# Fitting an antibody Fv to a ParE-like toxin

The target was a ParE-like toxin domain protein from a type II toxin-antitoxin system of the Terrabacteria group. Its binding site comprised the N-terminal segment, neighboring strands and flanking helices.

Target sequence: MPWRGQAVPRYNKRRKKLPLEVQRALNDVQTAILKDPFVGEKKRGALSSVWVEKFRAQDDQYLVAYEIDEKVQTVTFLDIGQHENFYRDLERYRKTRQSGE

Starting heavy and light variable domains: VH: EVQLVESGGGLVQPGGSLRLSCATSGFTFSDDFMSWVRQAPGKGLVWIGEVGSDGSYTNYTPSLKDQFTISRDNAKNTLYLQMNSLRAEDTAVYYCTRPPPWIEPPGSLALDYWGQGTLVTVSS VL: DIQMTQSPSSLSASVGDRVTITCRASQDIDDRLNWYQQKPGKAPKLLIYYADYLQSGVPSRFSGSGSGTDFTFTISSLQPEDIATYYCQQSYNHLFTFGQGTKLEIK

Co-folded model of the target and the binder:
């Protein structure tokens, strides 16, 4: 049974810049996350509130970062990108901003 | 075509109870959160609360949560609002609402479909 | 509890005028702000979400801007069919508080 989804501006901007074939694959990943957000990998350390799901499109690996708010059954999509530097960039971004905004 | 149709409004005495229904069609009801909003005559909009897709999650405006219960029957594609201990200030048009489809951009927590409302009048 | 204050409470303008309505939140709500139009005798209609995203089917003369606590709704060229009351609504804390409304009349 699906959870409710929302996205931060960073996610929306980065998604829009992806190739259309990647966006289509991302739609399926987003749907699967909303059906069961706990199947992703929960991160540790500085990103301990963050969950990540990986997928492949056009022979490249992509990552989707999101947070789960169980009190309101809502998933907030935080970031989408390729594997290189994804975690470092997301960690830097969250240090300069309050997550969940 | 998405349709939300409220029913069950009418005149009720103070202290009374009433259950409103919202019949839905044109979308997969069991995939969506649903909300109730009210509007007293000549006044602004007041969010009452919401229910999650399977009915297990509810959330309410704190001042209203002891009076109102939101539920749903996914087999009947119907949303409900149980109202108890009604007072004159509960006189309003009651709307059921639905958030937008979440695909692009993923959901906005806005309310994109509204029924036409059903009037509840609480008067002696 | 997040309070939303709209300004002005009412206004009157001529067809073709640029109309601006503001909404102020009692705390930072990021971009979690929606705008609705309610024509007399009708249910509200969503116009704008995420502060500045135009809902599908909404005319491009409508726009929104802002973040944090101060938000603006604009009609670039007022049309006769825009007679309505306009509401902002926050969605930051999942309690979805509405502003008190702005009644727009056409001269």
């Amino acid at each position: 049974m699906p959870w409710r989804g929302q996205a931060v501006p960073r996610y929306n901007k980065r998604r829009k810049k992806l190739p259309l074939e990647v966006q289509r694959a991302l739609n399926d990943v987003q749907t699967a996350i909303l059906k069961d957000p706990f199947v992703g990998e929960k991160k540790r350390g500085a990103l301990s509130s963050v969950w990540v799901e990986k997928f492949r499109a056009q022979d490249d690996q992509y990552l989707v970062a999101y947070e789960i708010d169980e009190k309101v059954q809502t998933v907030t999509f935080l970031d989408i990108g390729q594997h290189e530097n994804f975690y470092r960039d997301l960690e830097r971004y969250r240090k300069t901003r309050q997550s969940g905004e | 075509e998405v349709q939300l149709v409220e029913s069950g409004g009418g005149l009720v005495q103070p202290g009374g109870s009433l259950r409103l229904s919202c019949a839905t069609s044109g979308f997969t009801f069991s995939d969506d959160f649903m909300s109730w909003v009210r509007q007293a005559p000549g006044k602004g909009l007041v969010w009452i609360g919401e229910v999650g897709s399977d009915g297990s999650y509810t959330n309410y405006t704190p001042s209203l949560k002891d009076q109102f219960t939101i539920s749903r029957d996914n087999a009947k594609n119907t949303l409900y609002l149980q109202m108890n201990s009604l007072r004159a200030e509960d006189t309003a048009v009651y709307y059921c609402t639905r958030p937008p489809p979440w695909i692009e951009p993923p959901g906005s927590l806005a309310l994109d479909y509204w029924g036409q409302g059903t009037l509840v009048t609480v008067s002696s | 509890d997040i309070q939303m204050t709209q300004s002005p409470s009412s206004l009157s303008a001529s067809v073709g005028d640029r109309v601006t309505i503001t909404c102020r939140a009692s705390q930072d709500i990021d971009d979690r702000l929606n705008w609705y139009q309610q024509k007399p005798g009708k249910a509200p209609k969503l116009l704008i979400y995420y502060a500045d995203y135009l809902q599908s089917g909404v005319p491009s003369r409508f726009s929104g801007s802002g973040s944090g606590t101060d938000f603006t709704f604009t009609i670039s060229s007022l049309q006769p069919e825009d007679i309505a009351t306009y509401y902002c609504q926050q969605s930051y804390n999942h309690l979805f508080t509405f502003g008190q409304g702005t009644k727009l009349e056409i001269k």

Residues are numbered sequentially along each chain, not by an antibody convention. All structures and effects on binding were computed, so they are plausible estimates rather than measurements. Each mutant was compared with the parent sequence, the best design at that point.

## 1. Heavy F33D

According to the prediction, heavy F33D bound far worse than the parent sequence. In CDR-H1, the phenylalanine had rested against target R4 and Q73, whereas the mutant could not be placed reliably. Although aspartate can pair with arginine, charge apparently could not replace a broad aromatic surface. The mutation was discarded.

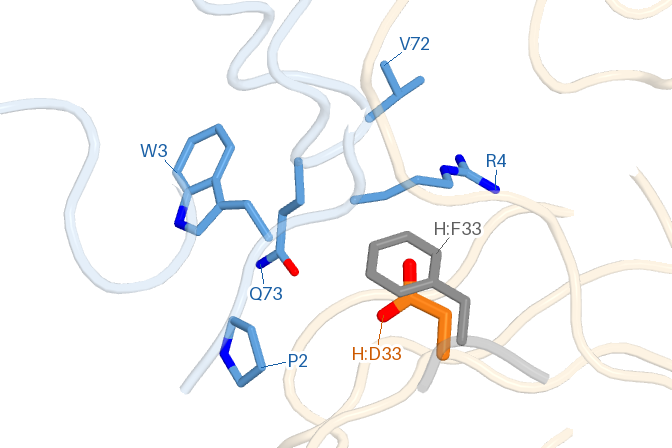
Heavy F33D is overlaid on the parent pose, with the old side chain gray, the new one orange, and target residues including R4 and Q73 blue. Each close-up shows one of several predicted models, with close polar atoms joined by dashes; the discussion ignores those that don't recur across predictions.

## 2. Light R32Q

Light R32Q was expected to bind on par with the parent sequence. The CDR-L1 arginine had hydrogen-bonded to target Q6, while glutamine only grazed target Q6 and A7. Neither that bond nor the positive charge seemed essential. The parent sequence stayed unchanged.

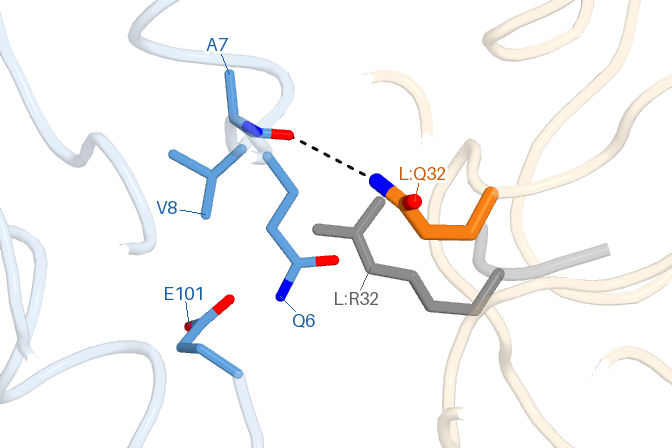
Light R32Q is shown with target Q6, A7 and V8.

## 3. Light H94Y

The computed verdict on light H94Y was a probable gain in affinity. This CDR-L3 position kept its packing against target V72 and T74 and added a hydrogen bond to target Q6, plausibly through tyrosine's longer reach and hydroxyl group. Elsewhere, the backbone of heavy I103 bonded to target Q30, while heavy W102 lost contact with target Q30 and F77. The mutant became the parent sequence.

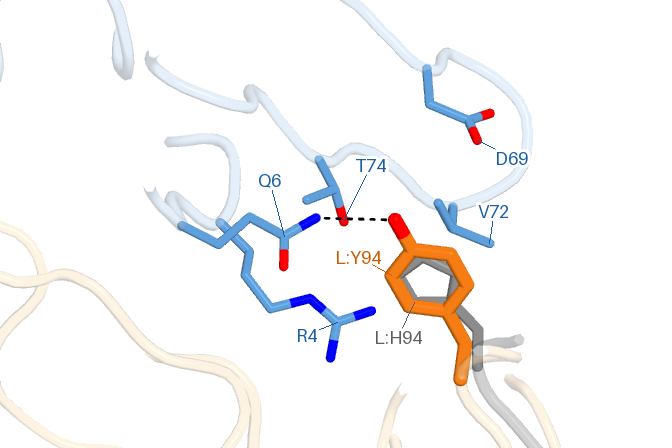
Light H94Y is shown with target Q6, V72 and T74.

## 4. Light R32F

Light R32F was predicted to make a looser binder. Phenylalanine merely brushed target Q6, arginine's hydrogen-bond partner. Heavy W102 gained packing, but heavy I103 lost its bond to target Q30, and light Y53 parted from target N12. Since glutamine had given up the Q6 bond without penalty, the likelier problem was a bulky nonpolar ring in a polar setting. Arginine was retained.

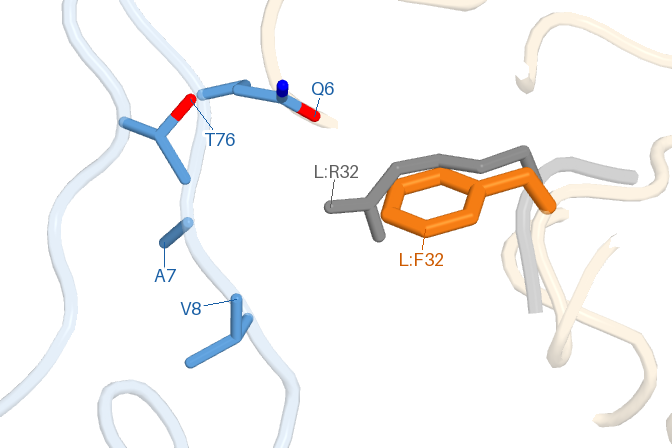
Light R32F is shown with target Q6, A7, V8 and T76.

## 5. Heavy D32Y, Y57M and P99V

With heavy D32Y, Y57M and P99V applied, modelled binding was enhanced. Heavy position 32 in CDR-H1 made no lasting target contact before or after. Methionine in CDR-H2 lay against target V72 and Q73, as tyrosine had, and the new CDR-H3 valine just reached target R4.

New contacts arose elsewhere: heavy F33 met target W3, heavy P101 formed a main-chain hydrogen bond with target G5, and light D30 formed a salt bridge with target R97. The heavy I103 bond to target Q30 and the light Y53 contact with target N12 disappeared. The loops may have settled differently, though this mutant alone could not assign credit. All three mutations were carried forward.

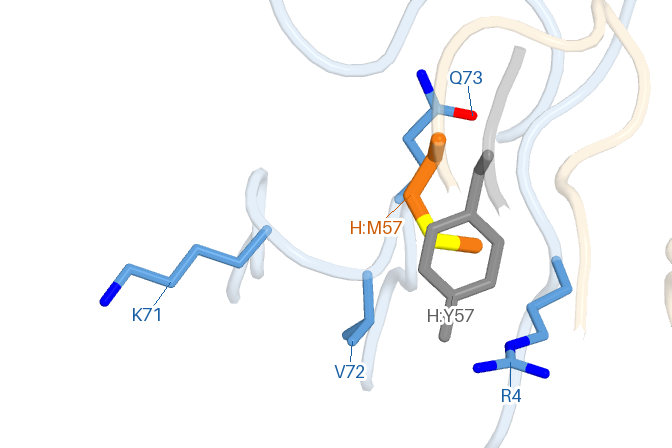
Heavy Y57M is shown with target K71, V72 and Q73.

## 6. Heavy S53D

According to the prediction, heavy S53D bound far worse than the parent sequence. The CDR-H2 serine had hydrogen-bonded to the backbone of target P2; aspartate bonded to target Q73 instead. Despite new packing elsewhere, heavy S30, D31 and F33 lost their respective contacts with target M1, P2 and W3. A carboxylate cannot donate a hydrogen bond as a hydroxyl does, which may have released the target's N-terminus. Serine was retained.

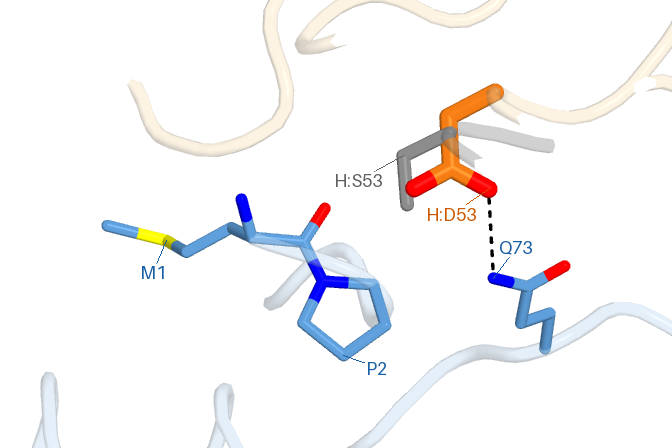
Heavy S53D is shown with target M1, P2 and Q73.

## 7. Heavy S53W

Heavy S53W was expected to show much weaker binding than the parent sequence. Tryptophan covered target M1, P2 and W3 but gave up the backbone hydrogen bond. Heavy S30 and F33 lost target M1 and W3, and the salt bridge from heavy E104 to target R15 broke. Extra surface seemed a poor substitute for a small, well-placed hydroxyl. The mutation was dropped.

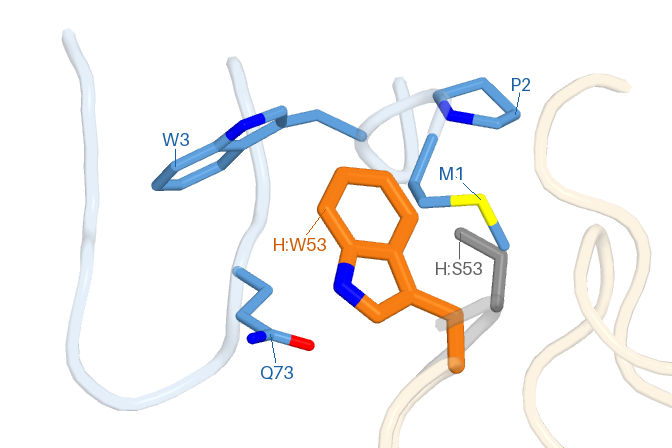
Heavy S53W is shown with target M1, P2 and W3.

## 8. Heavy M57Y

For the reversion heavy M57Y, the prediction suggested no real difference in affinity. Tyrosine kept the contacts with target V72 and Q73 and added target K71, while light Y50 gained packing against target N12. Either side chain apparently served, suggesting that mutant 5 owed its gain to heavy D32Y, P99V or both. Methionine stayed.

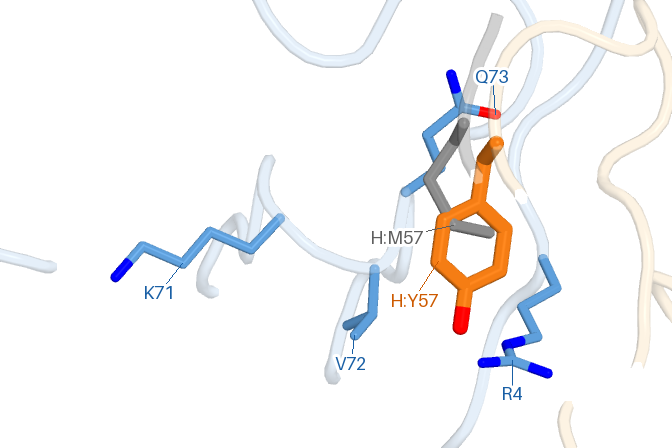
Heavy M57Y is shown with target K71, V72 and Q73.

## 9. Heavy W102Y

Heavy W102Y was predicted to make the binder neither tighter nor looser. Like the CDR-H3 tryptophan, tyrosine lay against target G5, Q6, Q30 and F77, and it also reached target L34. Neighboring contacts were traded: among other changes, heavy P106 gained a main-chain bond with target A7, while heavy P101 lost its bond to target G5 and heavy E104 its salt bridge. The patch seemed to accept either aromatic residue. Tryptophan was kept.

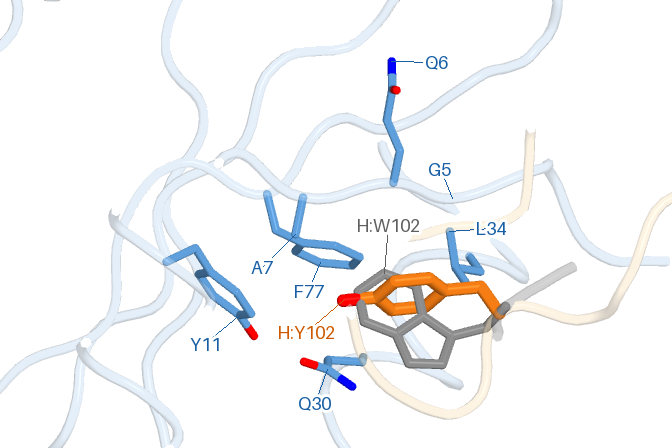
Heavy W102Y is shown with target G5, Q6, Q30, L34 and F77.

## 10. Heavy P106R

With heavy P106R applied, computed binding was enhanced. This CDR-H3 position still rested against target N12 and now also hydrogen-bonded to it through the antibody backbone. Heavy W102 and light Y50 gained packing against target A7, and heavy L109 against target T74. Arginine formed no salt bridge, so the benefit may have come from removing proline, which restricts the backbone and lacks an amide hydrogen. The mutant became the parent sequence.

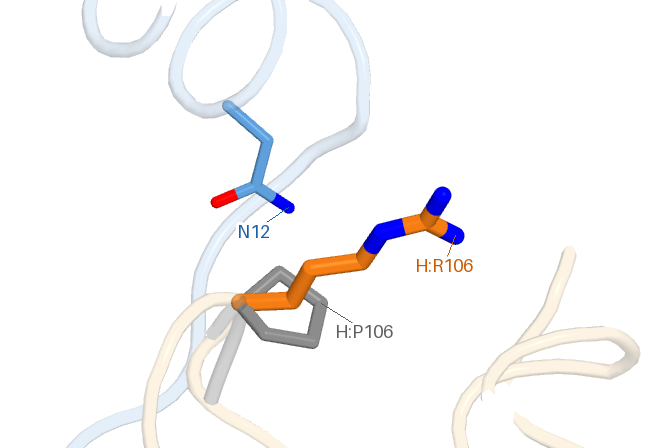
Heavy P106R is shown with target N12.

## 11. Heavy S53P

According to the prediction, heavy S53P bound worse than the parent sequence. Proline lost the bond to the target P2 backbone and only skimmed target M1, P2 and Q73. Heavy S56 also lost its bond to target Q73, and heavy F33 and W102 parted from target W3 and A7, respectively. Compactness without a hydroxyl appeared insufficient, and serine remained.

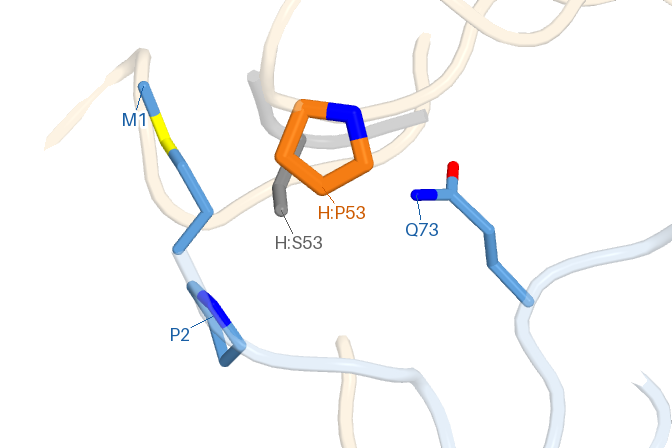
Heavy S53P is shown with target M1, P2 and Q73.

## 12. Heavy D31V, D54W and W102T

The mutant combining heavy D31V, D54W and W102T was expected to bind far more weakly than the parent sequence. Heavy D31 had contacted target P2, heavy D54 target M1, and heavy W102 the patch around target Q6 and F77. No dependable arrangement of the complex emerged. Losing the large CDR-H3 ring was a plausible cause, but the three effects could not be separated. None was kept.

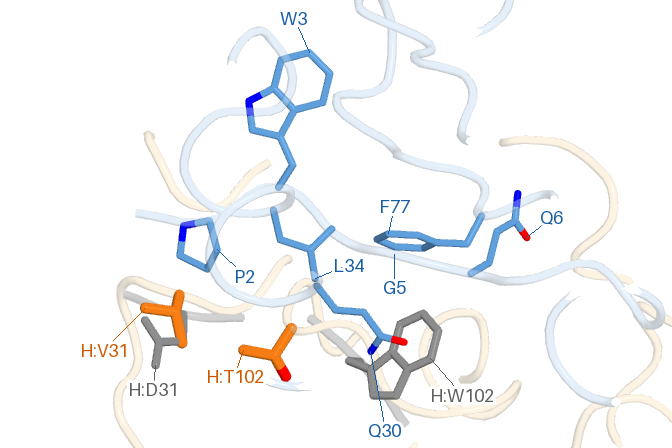
Heavy W102T and D31V are overlaid on the parent pose with target P2, Q6, Q30 and F77.

## 13. Heavy D31V

The computed verdict on heavy D31V alone was a probable loss of affinity. This CDR-H1 position still touched target P2, but heavy L109 lost target T74 and light Y50 its packing against target A7. The local contacts did not explain the decline. It was milder than that of mutant 12, suggesting that one or both of the other mutations had added harm. Aspartate was retained.

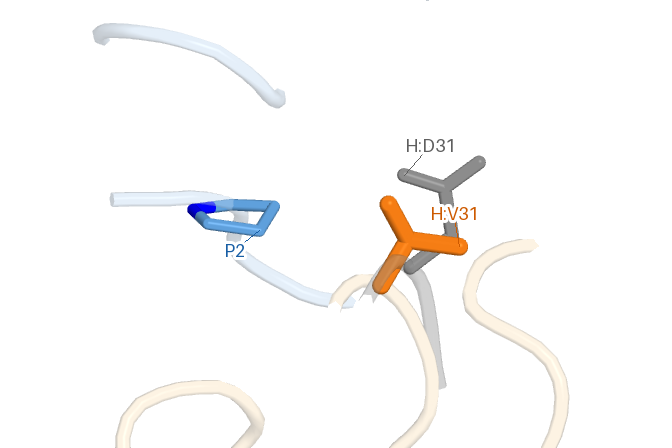
Heavy D31V is shown with target P2.

## 14. Light F96D

Light F96D was predicted to make a looser binder. The CDR-L3 phenylalanine had only grazed target R4, and aspartate made no stable contact despite its complementary charge. Heavy R106 and G107 lost their backbone bonds to target N12 and A7, and heavy L109 left target T74. The ring may therefore have supported CDR-H3 from within the antibody. The mutation was discarded.

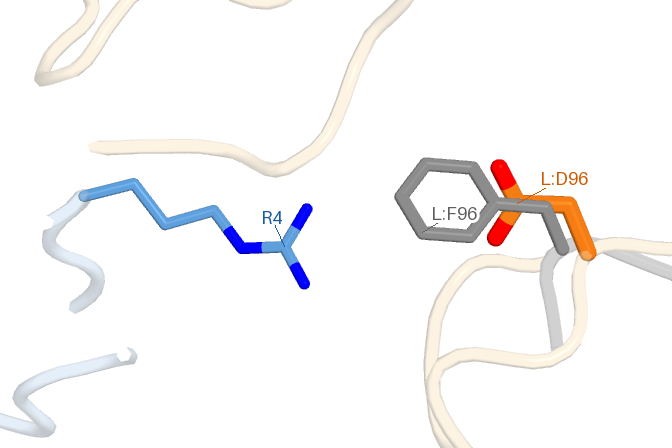
Light F96D is shown with target R4.

## 15. Heavy S53R and G107P with light F96E

With heavy S53R, heavy G107P and light F96E applied, modelled binding was greatly reduced. Arginine still touched target P2 but bonded to the backbone of target W3 instead. Proline met target G5 and F77 while forfeiting glycine's main-chain bond to target A7, and glutamate found no steady partner. The antibody shifted, and heavy S30, D31 and F33 lost their contacts with target M1, P2 and W3. No single mutation could be blamed, and none was carried forward.

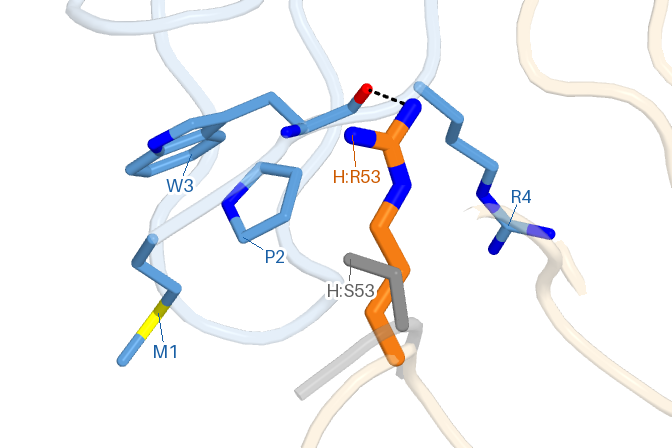
Heavy S53R is shown with target M1, P2, W3 and R4.

## The resulting design and the target's preferences

The best design carried light H94Y and heavy D32Y, Y57M, P99V and P106R. It was predicted to bind far better than the starting antibody, with a confidently modelled interface.

Its sequence: VH: EVQLVESGGGLVQPGGSLRLSCATSGFTFSDYFMSWVRQAPGKGLVWIGEVGSDGSMTNYTPSLKDQFTISRDNAKNTLYLQMNSLRAEDTAVYYCTRVPPWIEPRGSLALDYWGQGTLVTVSS VL: DIQMTQSPSSLSASVGDRVTITCRASQDIDDRLNWYQQKPGKAPKLLIYYADYLQSGVPSRFSGSGSGTDFTFTISSLQPEDIATYYCQQSYNYLFTFGQGTKLEIK

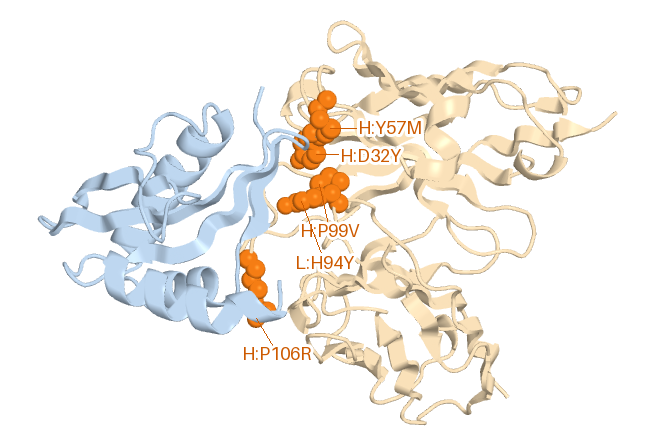
The whole complex is shown with the target pale blue, the antibody pale orange, and side chains that differ from the start as orange spheres.

The predictions favored a binder that followed the target's N-terminal segment closely. At its tip, they preferred a small hydroxyl at heavy 53 for the target P2 backbone, aspartate over valine at heavy 31, and an aromatic ring at heavy 33 against target W3 and R4, beside the salt bridge from heavy E50 to target R4.

Farther along, they favored tryptophan or tyrosine at heavy 102 and a CDR-H3 backbone able to bond with target G5, A7 and N12, with arginine preferred to proline at heavy 106. Tyrosine suited light 94, bridging target Q6, V72 and T74, and phenylalanine was worth keeping at light 96. Heavy 57 accepted methionine or tyrosine, and light 32 accepted polar arginine or glutamine.

The predictions argued against replacing heavy S53, putting a nonpolar ring at light 32, or trading the aromatic residues near target R4 for acids merely because the charges looked complementary.